# Substitutions in an antibody Fv directed at a Bacteroidota response regulator

The target is a two-component system response regulator from Bacteroidota, possibly a single domain of it.

Target (residues unprefixed): MEILVIDDKQSLSELVAQFLGQSYQVTTKENGLEALTWLQKGNLPDLIITDLEMPEMDGFVFIEKVKGSGLFSDIPIIVLSCRESSADRIKCLKLGAQDYMVKPFNPEELLIRVDKLIMQ

Starting Fv (heavy chain H: and light chain L:, each numbered sequentially): VH: QVQLQQSGPRLVRPSQTLSLTCAISGDSVGKISGISSWIRQSPSRGLEWLGRTYYDSRWINEYAVSVKSRITVNPDTSRNQFTLQLNSVTPEDTALYYCARLILKEDLENEFYWGQGTLVTVSS VL: QSALTQPASVSGSPGQSITISCTGTSSDIGNLNLVTWYQQHPDKAPKVLLYYVDKRASGVSSRFSGSKSGNTASLTISGLQAEDQADYHCSSLTTSGTYVFGGGTKLTVL

Predicted starting complex, target first:
Amino acid sequence: MEILVIDDKQSLSELVAQFLGQSYQVTTKENGLEALTWLQKGNLPDLIITDLEMPEMDGFVFIEKVKGSGLFSDIPIIVLSCRESSADRIKCLKLGAQDYMVKPFNPEELLIRVDKLIMQ
Amino acid sequence: QVQLQQSGPRLVRPSQTLSLTCAISGDSVGKISGISSWIRQSPSRGLEWLGRTYYDSRWINEYAVSVKSRITVNPDTSRNQFTLQLNSVTPEDTALYYCARLILKEDLENEFYWGQGTLVTVSS
Amino acid sequence: QSALTQPASVSGSPGQSITISCTGTSSDIGNLNLVTWYQQHPDKAPKVLLYYVDKRASGVSSRFSGSKSGNTASLTISGLQAEDQADYHCSSLTTSGTYVFGGGTKLTVL
């Protein structure tokens, strides 16, 4: 089971990868463009965790590209973001994200949400 | 505008190494968005994917199981080209060889380029 | 012994629609949506028509469309024209990370 983590903050993506890496194979990318390129090379994770504010391609655009194509739309997405507004949460859910968590977060809660979506 | 120009011998003797080169213009072989591939075609077996190379934190190579023990695909960033080496050829390796390049785009409007093809005969 | 099965030939008259099938196993084609269709005229390199099952490559007419159901992908050509006479191939990126091709289909325009 493989998880893609997309966050431009290397310290955070390393922390998430280290914690989830106890149970899953984890790949990290620094922005939506690198992530989308990785997917198009034939890499299909079982779940994606994405930040919203990233250089090159932000998380809103990334979610839209992944969920709007027939190719990757079945991959569940959890948003992990500093943005707290209901409007941002609703926008991500309407774009097709399955879940939304606000930073700072509890790693145990993240694992529970990951397990729930992968087991479906 | 991206173009691929193939070069290499048209006749190779059995047991020798088949070497082909694909020179790229209008793009860089090392770009993260680019995938460089070799494909061959024969009347008896049709189109056959041989392998690909691309850069993602390091150079990655992936090869067809049927040739994996004999094949190498090498990028060359200084000459902006990629090569096919197929060792220990037999007459069954006689085919029309194509190089191809896929350029991945953020809008999923990907671009596809092919070399002109090189017919290679493996014969005594 | 192509991994993907295509009909050896199909034919149609100008203005009609034809469909070419491409069938494999679930691991070769059914579980992923990474199907590519190619057109090849005599003595020419293959040209990508569709990729990701149904997405047209740049400059390809909307007369070409694609679909996939279960383990079968389909290429449909509507408004058939004489220049559509060519060989058509399918390929798929498999769940094992390799590409496989169909045996090809010769389209004859009557």
């Amino acid at each position: 089971m493989e998880i893609l983590v997309i966050d431009d903050k290397q310290s955070l993506s390393e922390l998430v990868a280290q914690f989830l890496g106890q149970s899953y194979q984890v790949t990290t990318k620094e922005n939506g463009l690198e992530a989308l390129t990785w997917l198009q090379k034939g890499n299909l994770p079982d779940l994606i965790i994405t930040d919203l504010e990233m250089p090159e391609m932000d998380g809103f655009v990334f979610i839209e590209k992944v969920k709007g194509s027939g190719l990757f739309s079945d991959i569940p997405i959890i948003v992990l973001s500093c943005r707290e507004s209901s409007a941002d949460r609703i926008k991500c859910l309407k774009l097709g994200a399955q879940d939304y968590m606000v930073k700072p977060f509890n790693p145990e809660e993240l694992l529970i949400r990951v397990d729930k979506l992968i087991m479906q | 505008q991206v173009q691929l120009q193939q070069s290499g011998p048209r006749l190779v003797r059995p047991s020798q190494t088949l070497s082909l080169t694909c020179a790229i213009s209008g793009d860089s072989v090392g770009k993260i968005s680019g995938i460089s591939s070799w494909i061959r075609q024969s009347p008896s077996r049709g189109l056959e994917w041989l392998g690909r190379t691309y850069y993602d934190s390091r150079w990655i190579n992936e090869y067809a199981v049927s040739v994996k023990s004999r094949i190498t695909v090498n990028p060359d960033t200084s000459r902006n080209q990629f090569t096919l080496q197929l060792n220990s050829v037999t007459p069954e390796d006689t085919a029309l060889y194509y190089c191809a390049r896929l350029i991945l785009k953020e809008d999923l409007e990907n671009e596809f380029y092919w070399g002109q093809g090189t017919l290679v005969t493996v014969s005594s | 012994q192509s991994a993907l099965t295509q009909p050896a030939s199909v034919s149609g008259s100008p203005g009609q629609s034809i469909t070419i099938s491409c069938t494999g196993t679930s691991s070769d084609i059914g579980n992923l949506n990474l199907v590519t269709w190619y057109q090849q005229h005599p003595d020419k390199a293959p040209k990508v028509l569709l990729y990701y099952v149904d997405k047209r490559a740049s400059g390809v007419s909307s007369r070409f469309s694609g679909s996939k159901s279960g383990n079968t992908a389909s290429l449909t050509i509507s408004g058939l024209q004489a220049e559509d006479q060519a060989d058509y191939h399918c390929s798929s990126l498999t769940t094992s990370g390799t590409y496989v091709f169909g045996g090809g289909t010769k389209l004859t325009v009557l």

Every structure and binding outcome here comes from computed predictions, not measurement.

Step 1. H:Ile35, in CDR-H1, rests against the target's helical residue Lys41 and is changed to Trp. The substitution is likely a large setback. The variant cannot be placed reliably on the target, so its contacts are unknown. The indole is probably too bulky for the space beside Lys41.

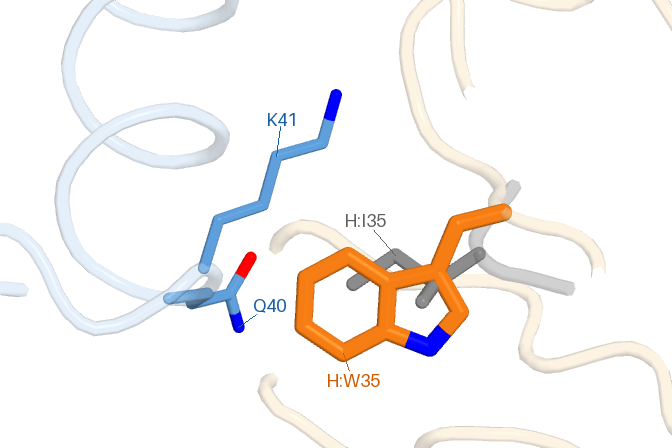
H:Ile35 to Trp near Gln40 and Lys41, with the old side chain gray, the new one orange and target residues blue. Throughout, dashed lines are the polar contacts of just the one model drawn; the text follows the consensus of the predictions, so the two can differ.

Step 2. H:Ile32 to Tyr alters a CDR-H1 residue whose backbone hydrogen-bonds to Lys41. The result is a tighter predicted binder than the starting design and is carried forward. Tyrosine keeps that bond, lies against Glu34 and Thr37, and hydrogen-bonds to the Glu34 backbone, while L:Leu34 loses contact with Leu71. This polar stretch of helix may suit a side chain with a polar tip better than a branched hydrocarbon.

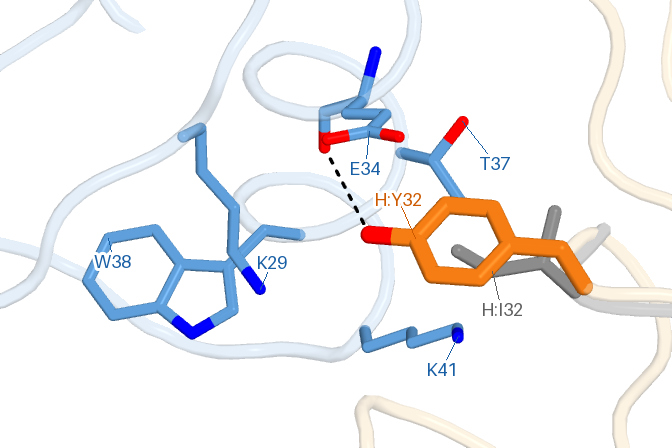
H:Ile32 to Tyr, with Lys29, Glu34, Thr37, Trp38 and Lys41.

Step 3. L:Gly97 to Lys adds a side chain at a CDR-L3 position with no lasting target contact. The computed verdict is strongly beneficial, and the variant becomes the best design so far. Lysine hydrogen-bonds to Asn43, suggesting that its length carries a donor to a target loop that glycine cannot reach.

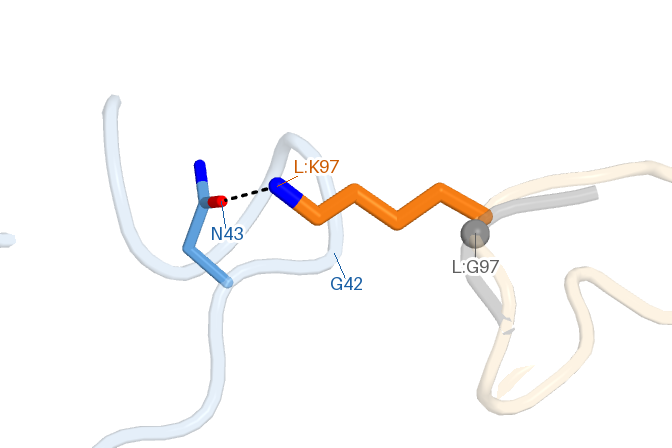
L:Gly97 to Lys beside Gly42 and Asn43.

Step 4. H:Arg52, in CDR-H2, hydrogen-bonds to the backbone of Lys41 and is changed to Lys. Modelling suggests poorer binding, so arginine stays. The new lysine only grazes Lys41. Since the charge is conserved, the bond probably depends on the reach and geometry of the guanidinium group.

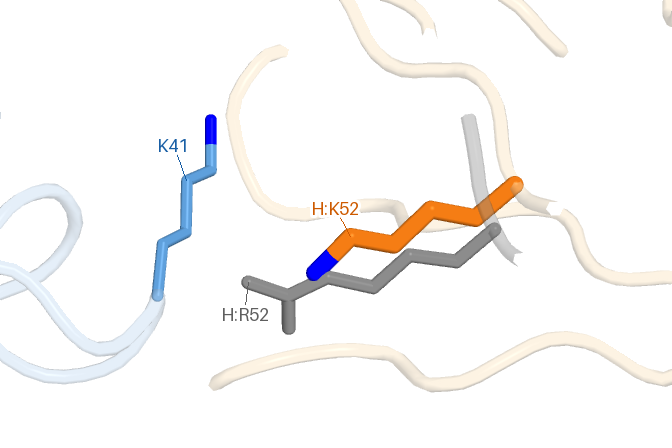
H:Arg52 to Lys beside the target's Lys41.

Step 5. H:Glu106 to Arg, in CDR-H3, comes together with L:Leu34 to Met, in CDR-L1. The glutamate brushes Leu33, Leu36, Met57 and Lys65, and the leucine is by now back against Leu71. The pair is likely an improvement, and both are kept. H:Arg106 hydrogen-bonds to the Glu56 backbone and lies along Met57, while L:Met34 meets Phe72. Arginine offers donors that glutamate lacks, and flexible methionine may fit well against an aromatic ring, but neither substitution can be credited alone.

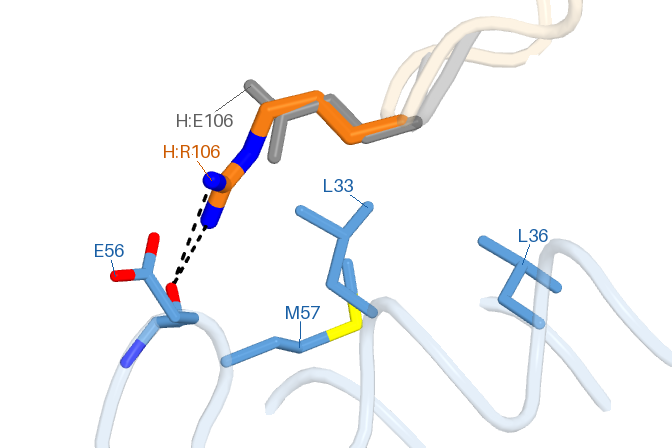
H:Glu106 to Arg, with Leu33, Leu36, Glu56 and Met57.

Step 6. H:Arg106 to Pro replaces the side chain that reaches Glu56 and Met57. The variant is predicted to bind about as tightly as the best design so far, which is retained. Proline touches Leu33 instead, and H:Leu108 parts from Leu36. The arginine contacts thus appear dispensable, perhaps because proline compensates by stiffening the loop.

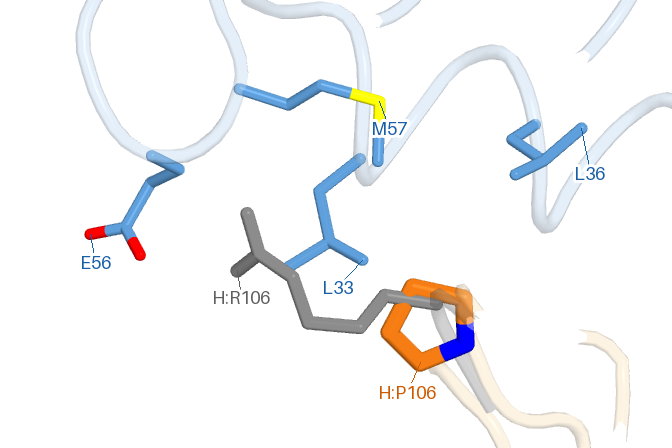
H:Arg106 to Pro, with Leu33, Leu36, Glu56 and Met57.

Step 7. L:Lys97 to Asp reverses the charge of a residue that now sits against Gly42 as well as bonding to Asn43. The predicted effect is strongly detrimental, and lysine stays. Aspartate scarcely reaches Gly42 and makes no bond to Asn43, while L:Asn33 loses its hydrogen bond to the Gly70 backbone. Short reach, negative charge or the lack of a donor could each contribute.

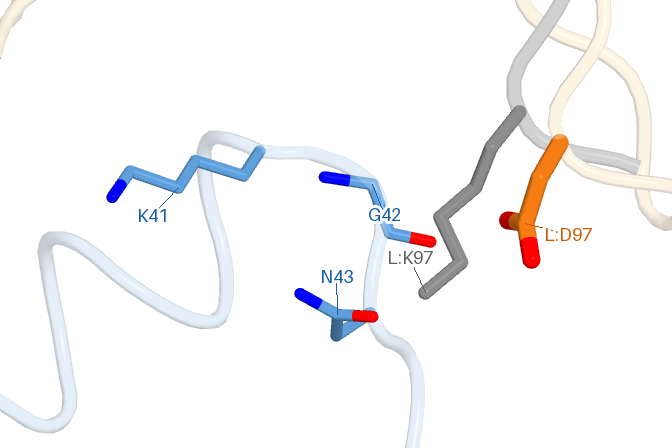
L:Lys97 to Asp near Lys41, Gly42 and Asn43.

Step 8. L:Lys97 to Leu puts a hydrocarbon in place of the same partner of Gly42 and Asn43. The calculation suggests much poorer binding, and the substitution is dropped. Leucine keeps the Gly42 contact but cannot bond to Asn43. L:Met34 also shifts from Phe72 to Leu71, and L:Tyr52 no longer leans on Gln40. Touching Gly42 seems insufficient without a long side chain ending in a positive donor.

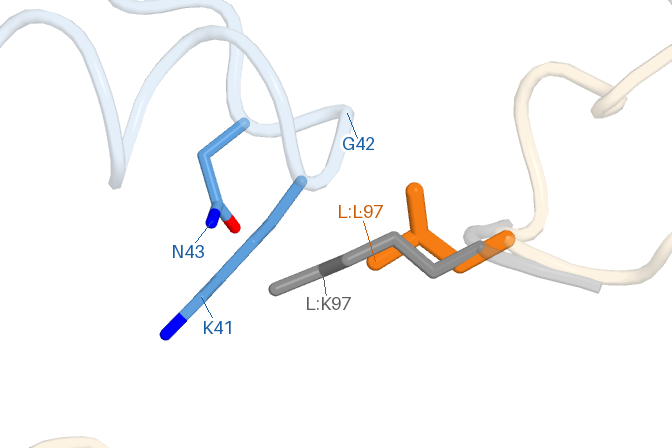
L:Lys97 to Leu near Lys41, Gly42 and Asn43.

Step 9. H:Leu104, in CDR-H3, nestles against Thr37, Gln40 and Lys41 and is changed to Asn. This is likely a setback, so leucine remains. Asparagine touches Thr37 and Gln40 but not Lys41. Hydrogen bonds from the H:Tyr55 backbone to Lys41 and from H:Asn110 to Gln40 disappear, although H:Asp107 gains a salt bridge to Lys65. A nonpolar side chain probably covers the aliphatic parts of these helix residues better than an amide does.

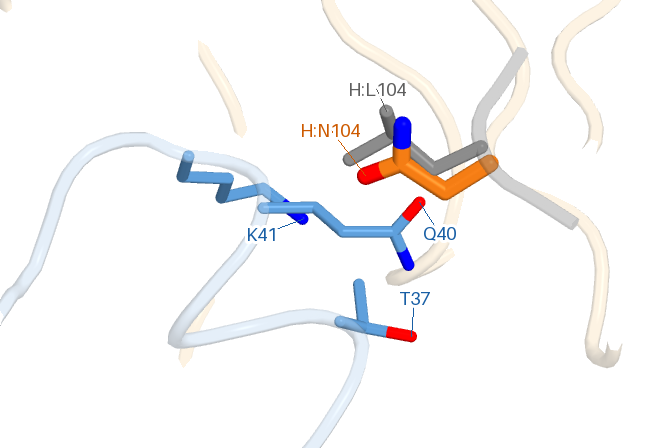
H:Leu104 to Asn, with Thr37, Gln40 and Lys41.

Step 10. H:Tyr32 to Gln replaces the residue that engages Glu34 and Thr37 and, through its backbone, Lys41. The variant is expected to bind about as tightly as the best design so far, and tyrosine is kept. Glutamine retains only the backbone bond. Elsewhere, H:Asp56 gains a salt bridge to Lys41, L:Leu93 meets Gly42, and H:Leu104 leaves Thr37. The gains may offset the losses, or polarity may matter more here than the ring.

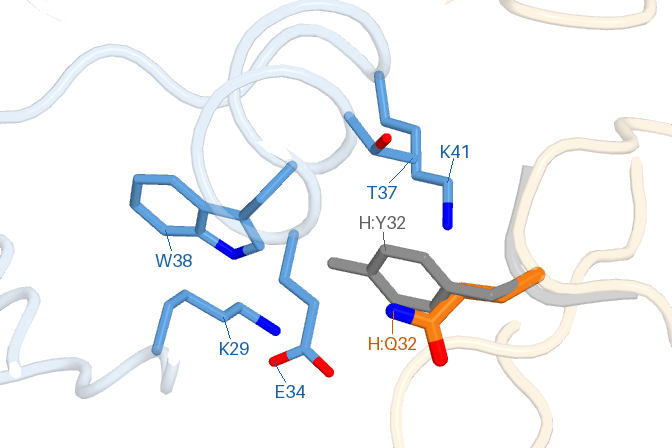
H:Tyr32 to Gln, with Lys29, Glu34, Thr37, Trp38 and Lys41.

Step 11. H:Leu108 to Asn changes a CDR-H3 residue lying against Leu36 and Gln40. The computed verdict is strongly detrimental, and leucine stays. Asparagine hydrogen-bonds to Gln40 but gives up the packing. H:Asn110 and L:Tyr52 lose their own bonds to Gln40, and H:Leu104 loses Thr37. The amide probably sacrifices hydrophobic contact while competing with the existing partners of Gln40.

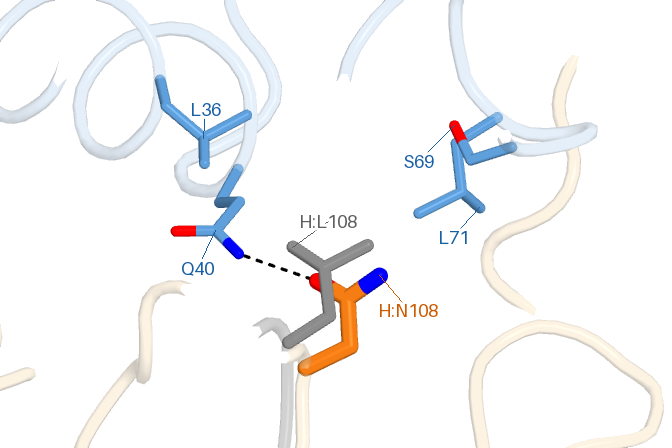
H:Leu108 to Asn, with Leu36, Gln40, Ser69 and Leu71.

Step 12. L:Tyr52, in CDR-L2, hydrogen-bonds to Gln40 and presses against both Gln40 and Leu71. Modelling its change to Ser suggests poorer binding, so tyrosine is retained. Serine makes only glancing contact with Leu71. Its hydroxyl presumably falls short of Gln40, and no ring remains to cover the leucine.

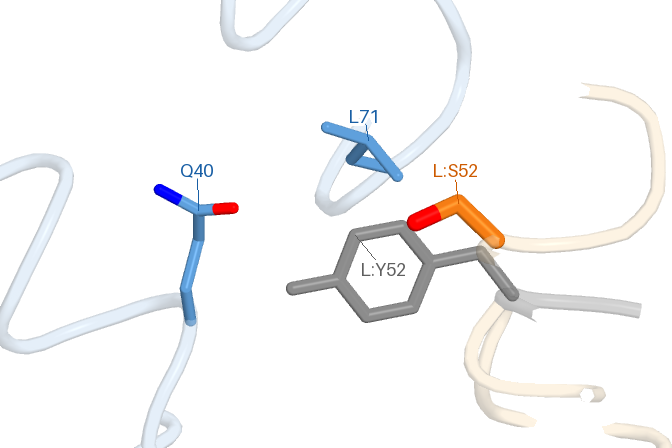
L:Tyr52 to Ser beside Gln40 and Leu71.

Step 13. H:Asn110 to Ser shortens a CDR-H3 residue that hydrogen-bonds to Gln40. The substitution is likely about neutral and is not adopted. Serine has no consistent contact with the target, which suggests that this particular bond contributes little.

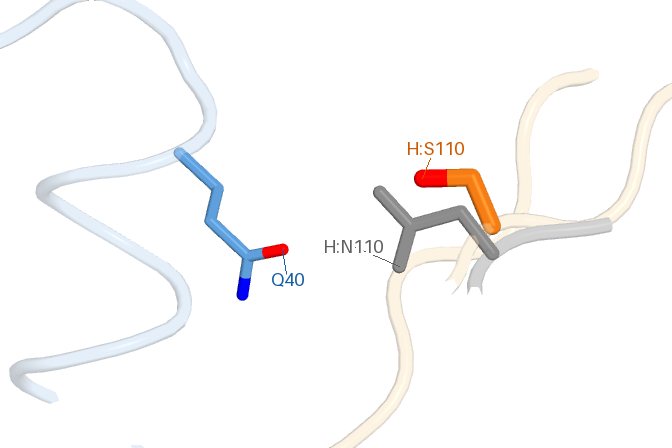
H:Asn110 to Ser near Gln40.

Step 14. H:Asn110 to His swaps the amide bonded to Gln40 for an imidazole. Predicted binding is about as tight as in the best design so far, so asparagine stays. Histidine also bonds to Gln40, and H:Asp107 forms a salt bridge with Lys65. The position appears tolerant, and the extra bridge brings no evident benefit.

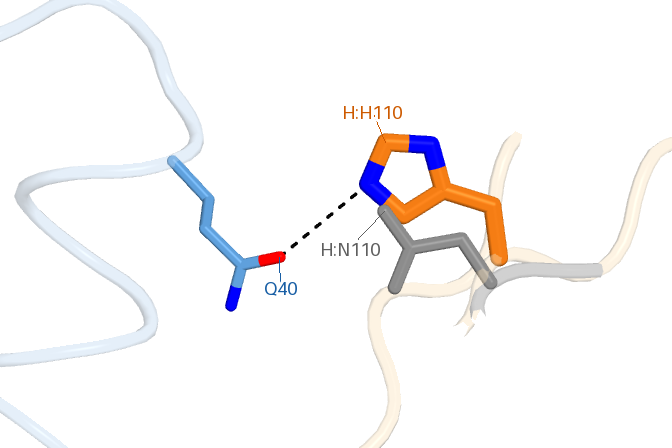
H:Asn110 to His near Gln40.

Step 15. H:Arg106 to Leu and H:Asn110 to His together replace the arginine contacting Glu56 and Met57 and the asparagine bonded to Gln40. The predicted effect is strongly detrimental, and neither is kept. H:Leu106 settles against Leu33, Leu36 and Met57, while H:His110 only skims Gln40. H:Leu104 loses Thr37, H:Leu108 loses Leu36, and L:Tyr52 loses its bond to Gln40. Because histidine alone is about neutral, the cause is probably the leucine or the combination, perhaps drawing CDR-H3 out of position toward the hydrophobic patch.

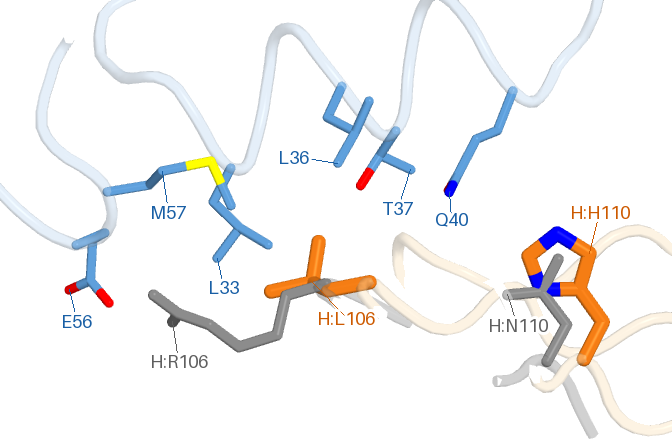
H:Arg106 to Leu and H:Asn110 to His, with Leu33, Leu36, Thr37, Gln40, Glu56 and Met57.

The best design overall is that of step 5, carrying H:Ile32 to Tyr, H:Glu106 to Arg, L:Leu34 to Met and L:Gly97 to Lys. It is predicted to bind far better than the start, with a confidently modelled interface.

Final design: VH: QVQLQQSGPRLVRPSQTLSLTCAISGDSVGKYSGISSWIRQSPSRGLEWLGRTYYDSRWINEYAVSVKSRITVNPDTSRNQFTLQLNSVTPEDTALYYCARLILKRDLENEFYWGQGTLVTVSS VL: QSALTQPASVSGSPGQSITISCTGTSSDIGNLNMVTWYQQHPDKAPKVLLYYVDKRASGVSSRFSGSKSGNTASLTISGLQAEDQADYHCSSLTTSKTYVFGGGTKLTVL

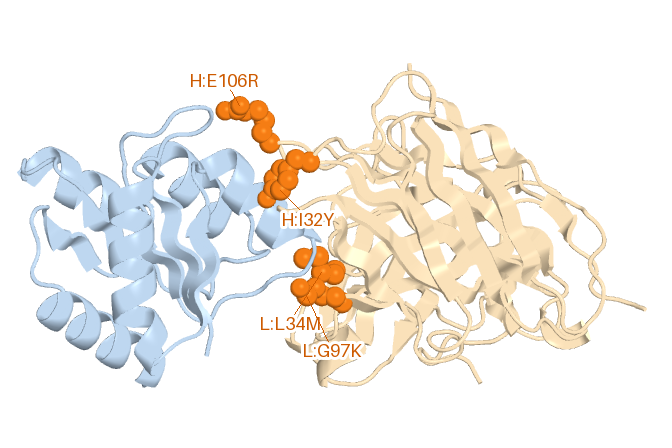
The final complex, with the target pale blue, the binder pale orange and side chains that differ from the start as orange spheres.

The predictions favor a binder that surrounds Gln40 and Lys41 on the target helix and reaches the loop that follows. They favor nonpolar leucines at H:104 and H:108 against the helix, arginine at H:52 for the Lys41 backbone, tyrosine at L:52 spanning Gln40 and Leu71, and lysine at L:97 as a long donor for Asn43. H:Arg106 and L:Met34 are favored as a pair. There is latitude for Tyr or Gln at H:32, Arg or Pro at H:106, and Asn, Ser or His at H:110.

The predictions disfavor the bulk of tryptophan at H:35, an amide in place of either CDR-H3 leucine, shorter side chains at H:52, L:52 or L:97, and leucine at H:106 combined with histidine at H:110. In these models, a new contact seldom makes up for disturbing the packing and hydrogen bonds around Gln40 and Lys41.